# Side-chain replacements in a nanobody against a bacterial NYN domain

A leucine at the very end of the target chain lay in the binding site, offering a nonpolar surface among charged and polar neighbours. The target was a bacterial NYN domain-containing protein, possibly a single domain of it, and the binder was a nanobody. Every structure and binding outcome described here came from computation rather than experiment.

Target sequence: MEKIAILVDVQNVYYTCREQYGRHFDYNQFWSQVTQNRTVVKANAYAIASKDPQQRQFHHILRGIGFEVMLKPFIQRSDGSAKGDWDVGIALDGYELAQEVDTVVLVSGDGDFEPLVTRIAQRFQVKVEVYGVPKLTAQHLIDVASQFHPIEHRLLL

Starting nanobody: EVQLVESGGGVVQPGGSLRLSCAASGFTDDNLAMYWYRQAAGIERELIARISSDGIADYVDSVKGRFTISRDNSENTMYLQMNSLRAEDTGLYYCAKVDASGPYPYLLIWGQGTLVTVSS

Here is the predicted structure of the unmutated complex.
């Protein structure tokens, strides 16, 4: 049975689904679709730590679906900007997990992941599937993916 | 006060049919997807069918072609027509809907479950 690793960029998915559709990503439908006839070696949802009880409840819901929730502290910088980007952490985990699976599934439209996708496909001969909102996913990320899955009505709440 | 109530479960022979119903009440947003889950003994609940508010349906492979999900938004009711039932379809069937309250509308509200038994 095909082995997969799943990496979900929670912030990217949240904001792109809200911007394009005014809706939320359906994690239940995604899980059902992506795991059919596959063995999940690892499923990580990368999120920002929060004291908001509703956000903590959302993280518990993700764990109940099957994700390990990876939390970074939210850091407000002195210039008023915020820090909570998971890009490096996702890339490091993706590179490591690519050695253990047949397919890496990345859920993000962020074009900064193009080098990760290119590198692990070339080095480890893995397939890389990308899920993203089509109009808000970098074309060069789509171009290097083994398969691109548009996030649209069937994957929205 | 949100509530989902399933009905229509029962005992049926292999190859038979059943129609499950799920009546929803108390939800503030009717534009969210609704779901059928199934739980066999000793197994975690699995999503088997989903229908959007505009009627777009998705199914897992094991039920595709045999089960049909539909919804009647005027009655706030979802249905699951189950045809060509097999022994492995035996289990508790739950309907679920997302609670739209708050900025993280991912909490599923569950019904009580209705038992389907397929036996010869």
């Amino acid at each position: 049975m095909e082995k997969i690793a799943i990496l979900v960029d929670v912030q990217n998915v949240y904001y792109t689904c809200r911007e394009q559709y005014g809706r939320h990503f359906d994690y239940n439908q995604f899980w059902s679709q992506v795991t059919q006839n596959r063995t999940v070696v690892k499923a990580n949802a990368y999120a920002i730590a929060s004291k908001d009880p509703q956000q903590r409840q959302f993280h518990h819901i993700l764990r109940g679906i099957g994700f390990e929730v990876m939390l970074k502290p939210f850091i407000q910088r002195s210039d008023g900007s915020a820090k909570g980007d998971w890009d490096v952490g996702i890339a490091l985990d993706g590179y490591e997990l690519a050695q253990e699976v047949d397919t890496v599934v990345l859920v993000s439209g962020d074009g900064d992941f193009e080098p990760l996708v290119t590198r692990i496909a070339q080095r480890f001969q893995v397939k890389v599937e990308v899920y993203g909102v089509p109009k808000l996913t970098a074309q060069h990320l789509i171009d290097v993916a083994s398969q691109f899955h548009p996030i649209e009505h069937r994957l929205l709440l | 006060e949100v509530q989902l109530v399933e009905s229509g479960g029962g005992v049926v022979q292999p190859g038979g049919s059943l129609r499950l119903s799920c009546a929803a009440s108390g939800f503030t947003d009717d534009n969210l997807a609704m779901y059928w889950y199934r739980q066999a003994a000793g197994i975690e609940r699995e999503l088997i069918a989903r229908i959007s508010s505009d009627g777009i349906a998705d199914y897992v492979d094991s039920v595709k072609g045999r089960f049909t999900i539909s919804r009647d938004n005027s009655e706030n009711t979802m249905y699951l027509q189950m045809n060509s039932l097999r022994a492995e379809d035996t289990g508790l069937y739950y309907c679920a809907k997302v609670d739209a309250s708050g900025p993280y509308p991912y909490l599923l509200i569950w019904g009580q479950g209705t038992l389907v038994t397929v036996s010869s």

Residues were numbered sequentially along each chain, not by an antibody scheme. In the starting model, the binder's CDR3 lay against target H24 and the helix bearing Q54, Q55, F58 and I61. CDR2 met target D26 and the C-terminal loop, and framework residues reached target N28, S32 and Q36. Each variant was made from the best design so far, the incumbent, and compared with it.

## CDR3 and the target helix

The first replacement, Y106->T, removed a CDR3 tyrosine that hydrogen-bonded to target H24 and rested against H24, Y27, F58, I61 and L157. With it in place, the target was predicted to be engaged far better than by the starting design, and the variant became the incumbent. Threonine kept the contacts with target F58 and I61, and its backbone bonded to N28, while binder A33 and S53 reached target L157. The smaller residue may have let the whole nanobody settle more favourably.

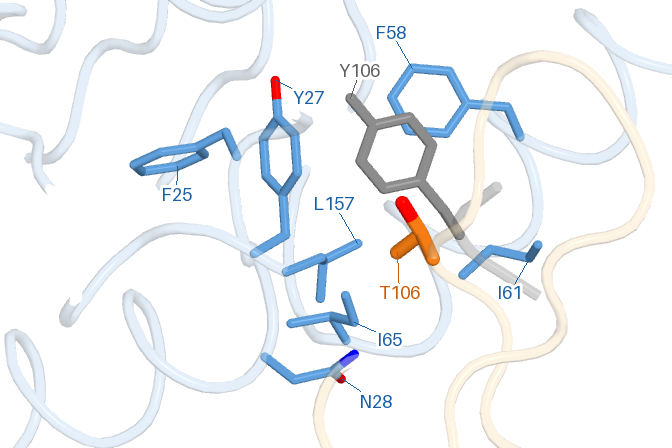
Y106->T near target Y27, N28, F58 and I61, with the old side chain gray, the new one orange and target residues blue. Dashes in these pictures mark polar contacts in a single prediction; the description keeps to bonds found in a majority of the models.

S101->E placed an acid at a CDR3 position that had no lasting contact with the target. Modelled binding was far weaker than for the incumbent, so serine stayed. The complex could not be placed reliably, which left no contacts to explain the loss.

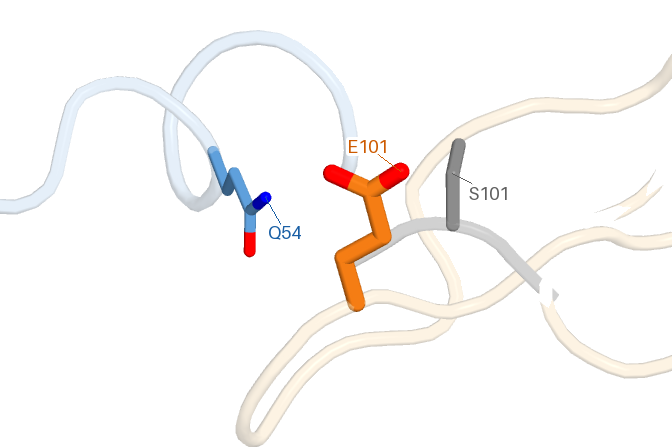
S101->E beside target Q54.

## Around the C-terminal loop

The next variant combined D58->Y with T106->G. Binder D58, in CDR2, formed a salt bridge with target R154, and T106 touched target N28, F58 and I61. With both installed, the nanobody was expected to be a far inferior binder, and neither was kept. No dependable pose emerged. Losing the charge pair or loosening CDR3 with glycine could each have been responsible.

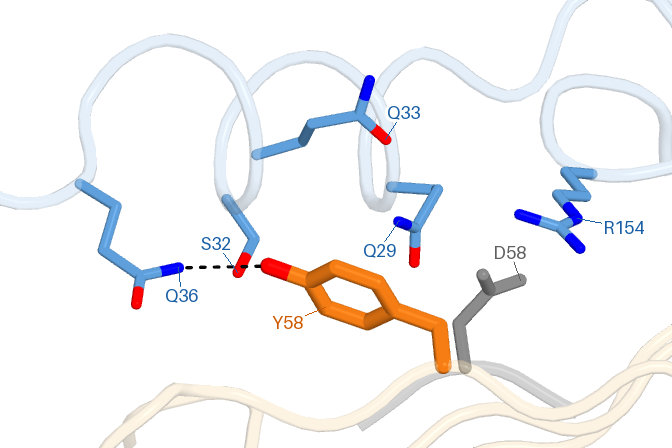
D58->Y near target Q29, S32, Q36 and R154.

P105->T replaced a CDR3 proline lying against target H24 and L157. Next to the incumbent, this variant was predicted to bind far worse, and it was discarded. Its position on the target was uncertain. Proline restricts the backbone and presents a nonpolar ring, and threonine probably supplied neither property adequately.

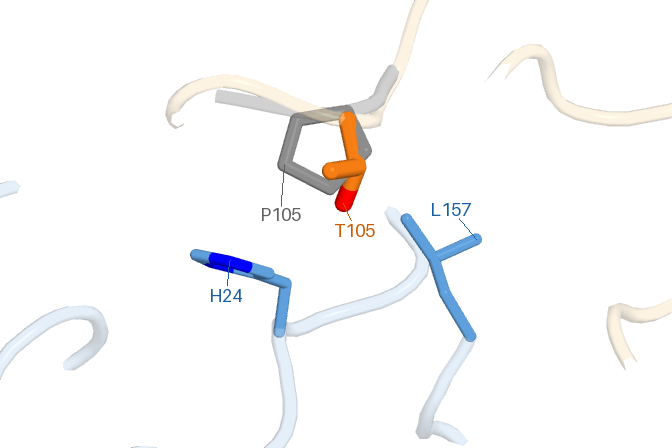
P105->T beside target H24 and L157.

S52->F enlarged a CDR2 serine that only grazed target R23, H153 and L156. The variant's computed grip was far looser than before, and serine was retained. No convincing binding mode was found, perhaps because a phenyl ring did not fit beside the target's terminal loop.

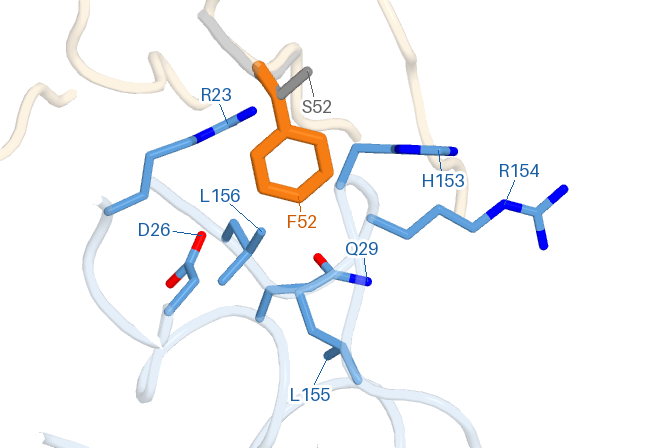
S52->F, with the variant laid onto the earlier design's pose, near target R23, H153 and L156.

## The surface from N28 to I61

L107->A shortened a CDR3 leucine that leaned on target I61. With alanine in place, the target was engaged better in the prediction, and this variant became the incumbent. Alanine still touched target I61, although binder A33 and S53 lost their contacts with target L157, and binder R50 its packing against target D26. The leucine's extra bulk was apparently unnecessary, but the contacts did not account for the gain.

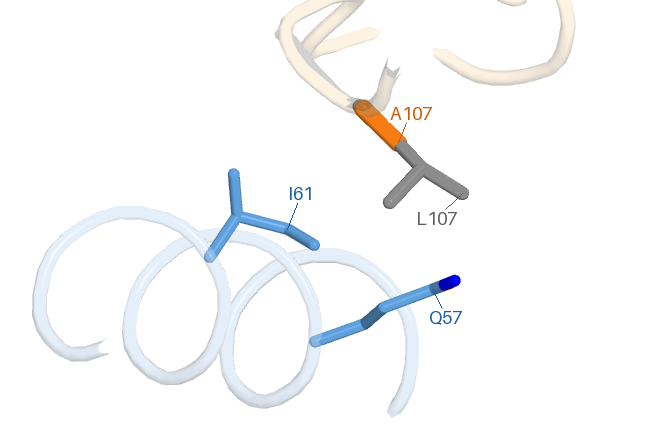
L107->A beside target Q57 and I61.

L108->M altered the neighbouring leucine, which rested on target N28. Predicted binding was far weaker than for the incumbent, and leucine stayed. Methionine merely brushed target N28 and I61. CDR3 gained contacts with target Q54, Q57 and F58, but the framework released target Q36 and binder T106 lost its bond to N28. This suggested an unfavourable tilt of the nanobody.

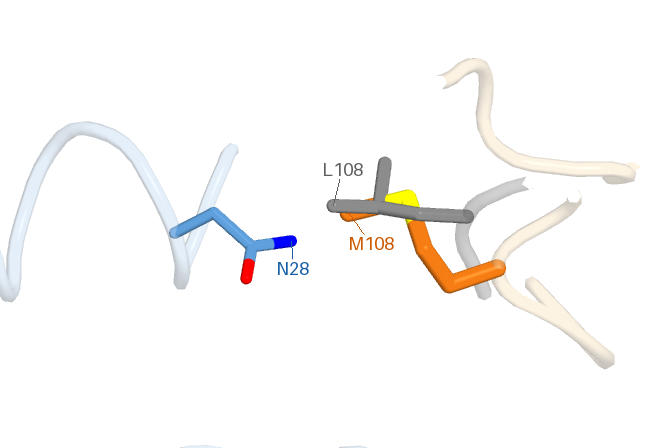
L108->M beside target N28.

Y104->L removed a CDR3 ring nestled among target Y14, Q54, Q55 and F58. With leucine installed, the design was computed to be a far inferior binder and was set aside. Leucine reached only F58 on the target, so a broad, flat side chain seemed necessary to span this patch.

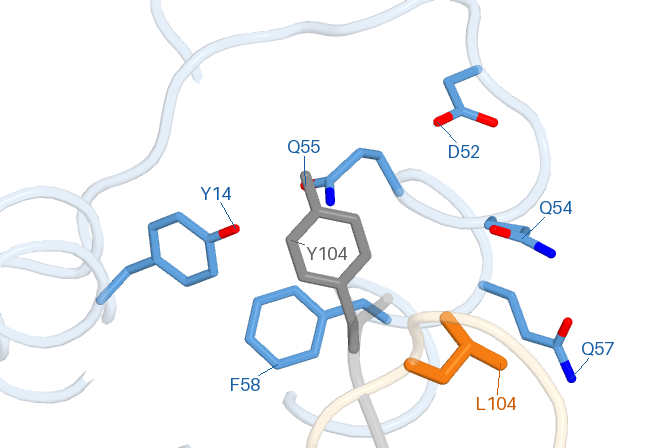
Y104->L among target Y14, Q54, Q55 and F58.

P103->S and Y104->F together changed that same tyrosine and the preceding proline, which touched target Q54. Next to the incumbent, the variant was predicted to bind far worse, and it was not carried forward. Phenylalanine met target Y14, Q55 and F58 but not Q54, to which the serine's backbone now bonded. Binder T106 lost its bond to target N28. Removing proline may have relaxed the loop, although this pair alone could not assign the cause.

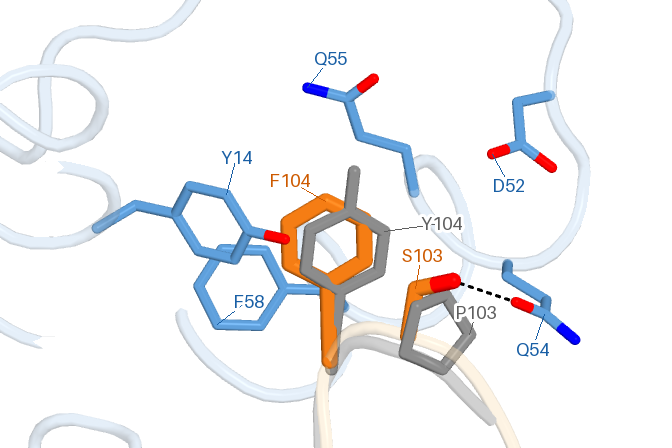
P103->S and Y104->F near target Y14, Q54, Q55 and F58.

## D26 and the neighbouring aromatic residues

R50->W was paired with P105->L. Binder R50 formed a salt bridge with target D26, lay against Q29 and bonded to the backbone of R154 and L156, while binder P105 touched target H24 and L157. The modelled grip was far looser than before, and both replacements were rejected. No reliable complex was obtained. Tryptophan could not have reproduced arginine's charge and spread of hydrogen bonds, but losing this proline had already been costly by itself.

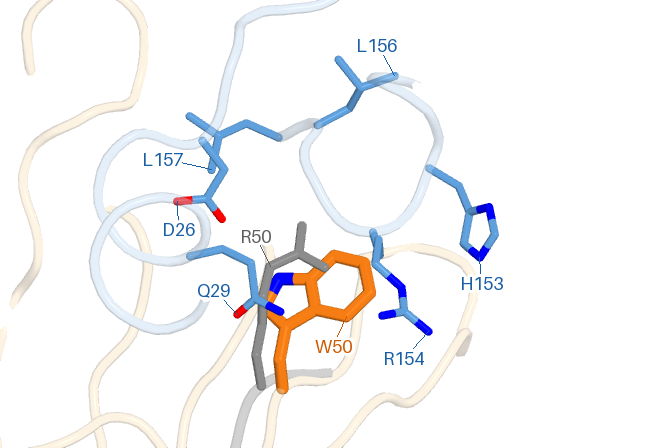
R50->W near target D26, Q29, R154 and L156.

T106->I replaced the threonine that contacted target F58 and I61 and bonded through its backbone to N28. With isoleucine in place, the target was predicted to be engaged far worse, so threonine remained. Isoleucine touched target Y27, F58 and I61, but the N28 bond disappeared. Binder L32 and P105 also left target L157, and binder Y104 left target Q54. As with the original tyrosine, added bulk here seemed to disturb the fit elsewhere.

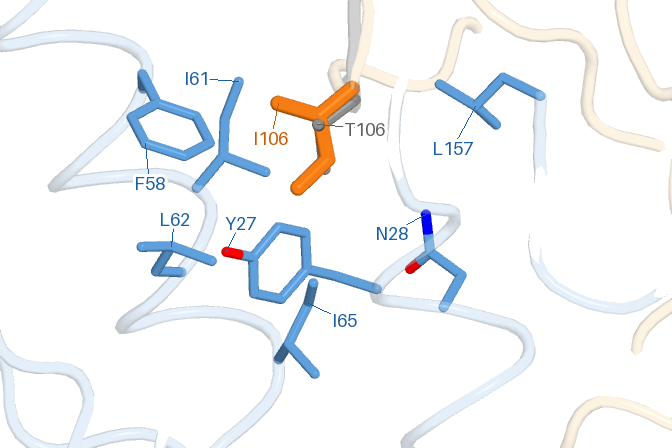
T106->I among target Y27, N28, F58 and I61.

L32->Y and Y104->F were then combined. Binder L32, in CDR1, rested on target L157, and Y104 covered target Y14, Q54, Q55 and F58. Computed binding was stronger than for the incumbent, and both were adopted. Phenylalanine preserved the tyrosine's partners, suggesting that the hydroxyl was dispensable, whereas binder Y32 made no steady contact. Binder A33, Y35 and R50 gained contacts with target L157, N28 and the H153 backbone, respectively, as T106 withdrew from target N28, F58 and I61. Neither replacement could be credited separately.

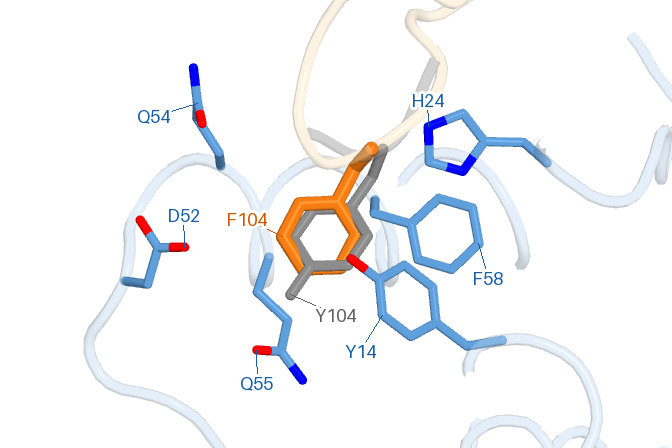
Y104->F among target Y14, Q54, Q55 and F58.

F104->W enlarged the ring lying on target Y14, Q54, Q55 and F58. With tryptophan installed, the nanobody was expected to be a far inferior binder, and phenylalanine was kept. The indole touched the same residues, but binder A33, R50 and S53 lost contacts with the target's terminal loop. The larger ring may have been accommodated only by shifting the rest of the binder.

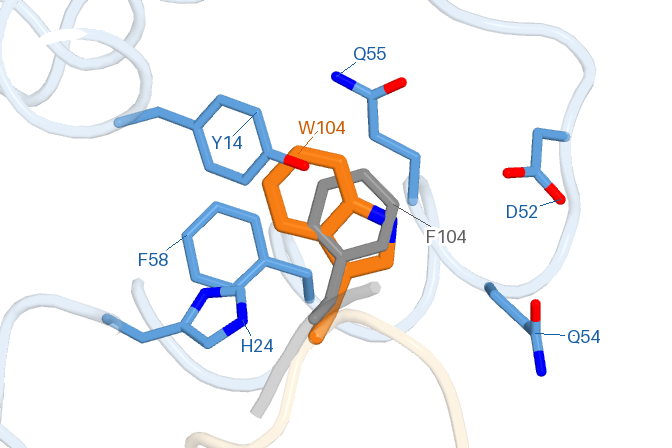
F104->W near target Y14, H24, Q54 and F58.

## The margins of the CDR2 and CDR3 contacts

A57->T changed a CDR2 alanine with no persistent target contact. The variant was predicted to bind about as well as the incumbent, which was retained. Threonine likewise stayed clear of the target, which probably explained the tolerance, although binder D54 gained a contact with target R23.

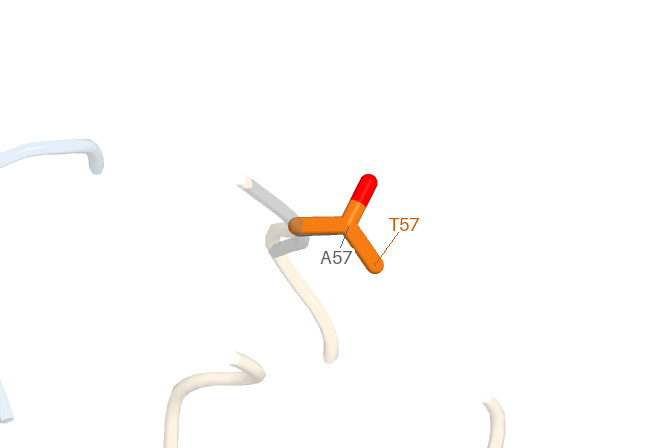
A57->T, with no target residue close enough to be drawn.

L108->M was tried again in the newer incumbent, where leucine still lay against target N28. The predicted grip was looser than before, and the variant was dropped. This time methionine held the contact, and binder Y32, Y37 and A57 reached target L157, N28 and R154, respectively. However, binder R50 and D54 lost hydrogen bonds to target H153, as did S53 to target L157. Those losses may have outweighed the gains.

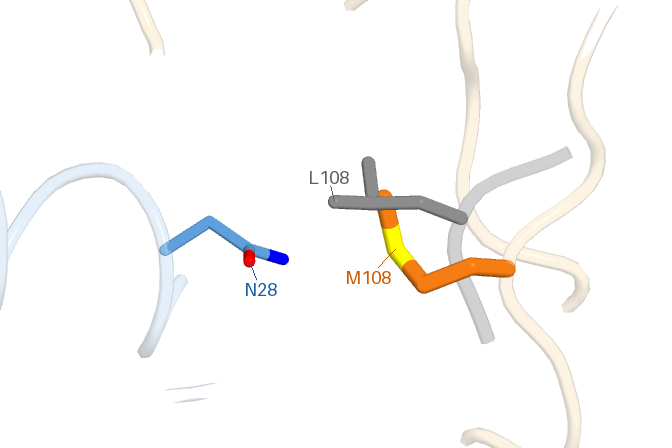
L108->M next to target N28.

S53->P replaced a CDR2 serine that, in this incumbent, again bonded to the backbone of target L157. With proline in place, modelled engagement was far worse, and serine stayed. Proline made no steady contact, and the recently gained contacts of binder A33, Y35 and R50 vanished, while binder Y32 and T106 touched the target. Proline cannot donate a hydrogen bond and may also have distorted CDR2.

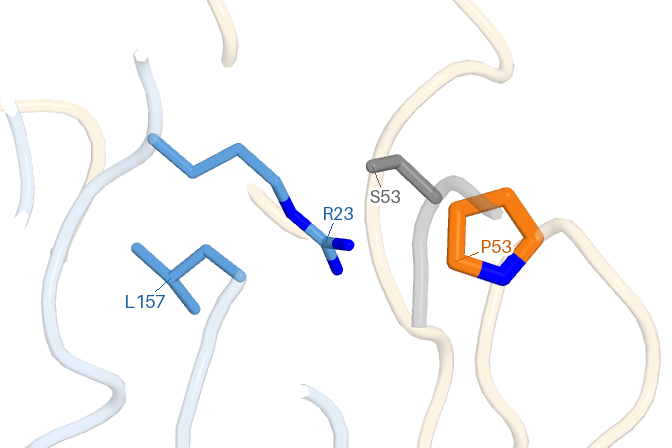
S53->P beside target R23 and L157.

A100->L enlarged a CDR3 alanine that sat against target L157. Predicted binding was far weaker than for the incumbent, so alanine was kept. Leucine found no lasting partner, and the surrounding contacts shifted just as they had with S53->P. The space beside target L157 probably suited only a small side chain.

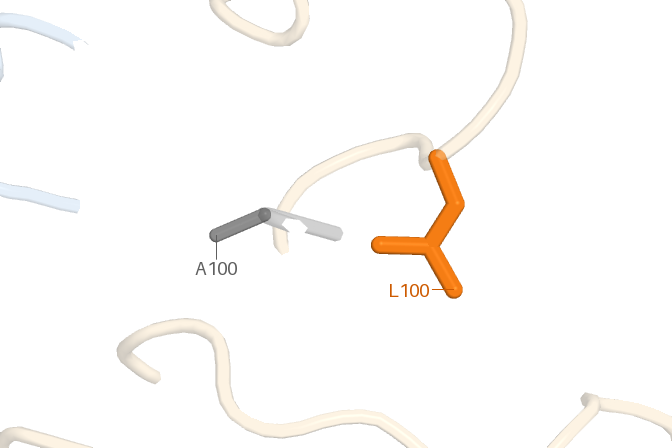
A100->L, with the old binder laid onto the new pose and no target residue close enough to be drawn.

## The interface as a whole

The best design carried L32->Y, Y104->F, Y106->T and L107->A. It was predicted to bind far better than the starting nanobody, and its interface was modelled with confidence.

Final nanobody: EVQLVESGGGVVQPGGSLRLSCAASGFTDDNYAMYWYRQAAGIERELIARISSDGIADYVDSVKGRFTISRDNSENTMYLQMNSLRAEDTGLYYCAKVDASGPFPTALIWGQGTLVTVSS

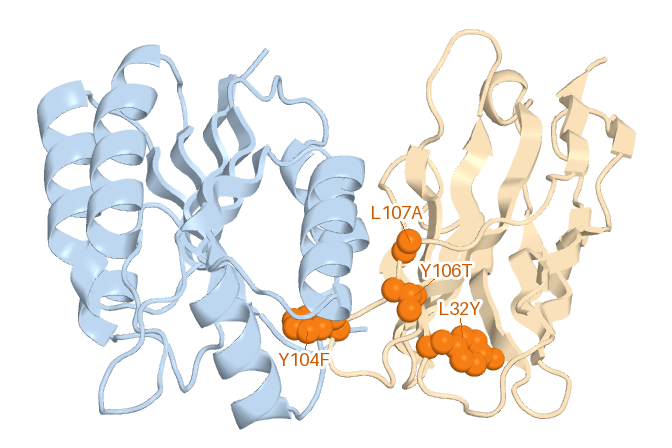
The whole final complex, with the target pale blue, the binder pale orange and side chains that differ from the start as orange spheres.

On the polar side of the site, the predictions favoured complementary charges and hydrogen bonds. Binder R50 paired with target D26 and bonded to the terminal loop's backbone, and binder Y35 also bonded to D26. Binder D58 paired with target R154, while S53 and D54 bonded to target L157 and H153. R50 and D58 were replaced only alongside other residues, so their importance was inferred mainly from their contacts.

On the nonpolar side, the predictions favoured a close fit over bulk. Binder position 104 was best served by a single aromatic ring against target Y14 and F58, with leucine apparently too small and tryptophan too large. Proline was preferred at binder position 105, and possibly at 103, along with threonine at 106, alanine at 100 and 107, and leucine over methionine at 108. The changes to avoid in the binder, by the same predictions, were large side chains at 52, 100 and 106, proline at 53 and glutamate at 101.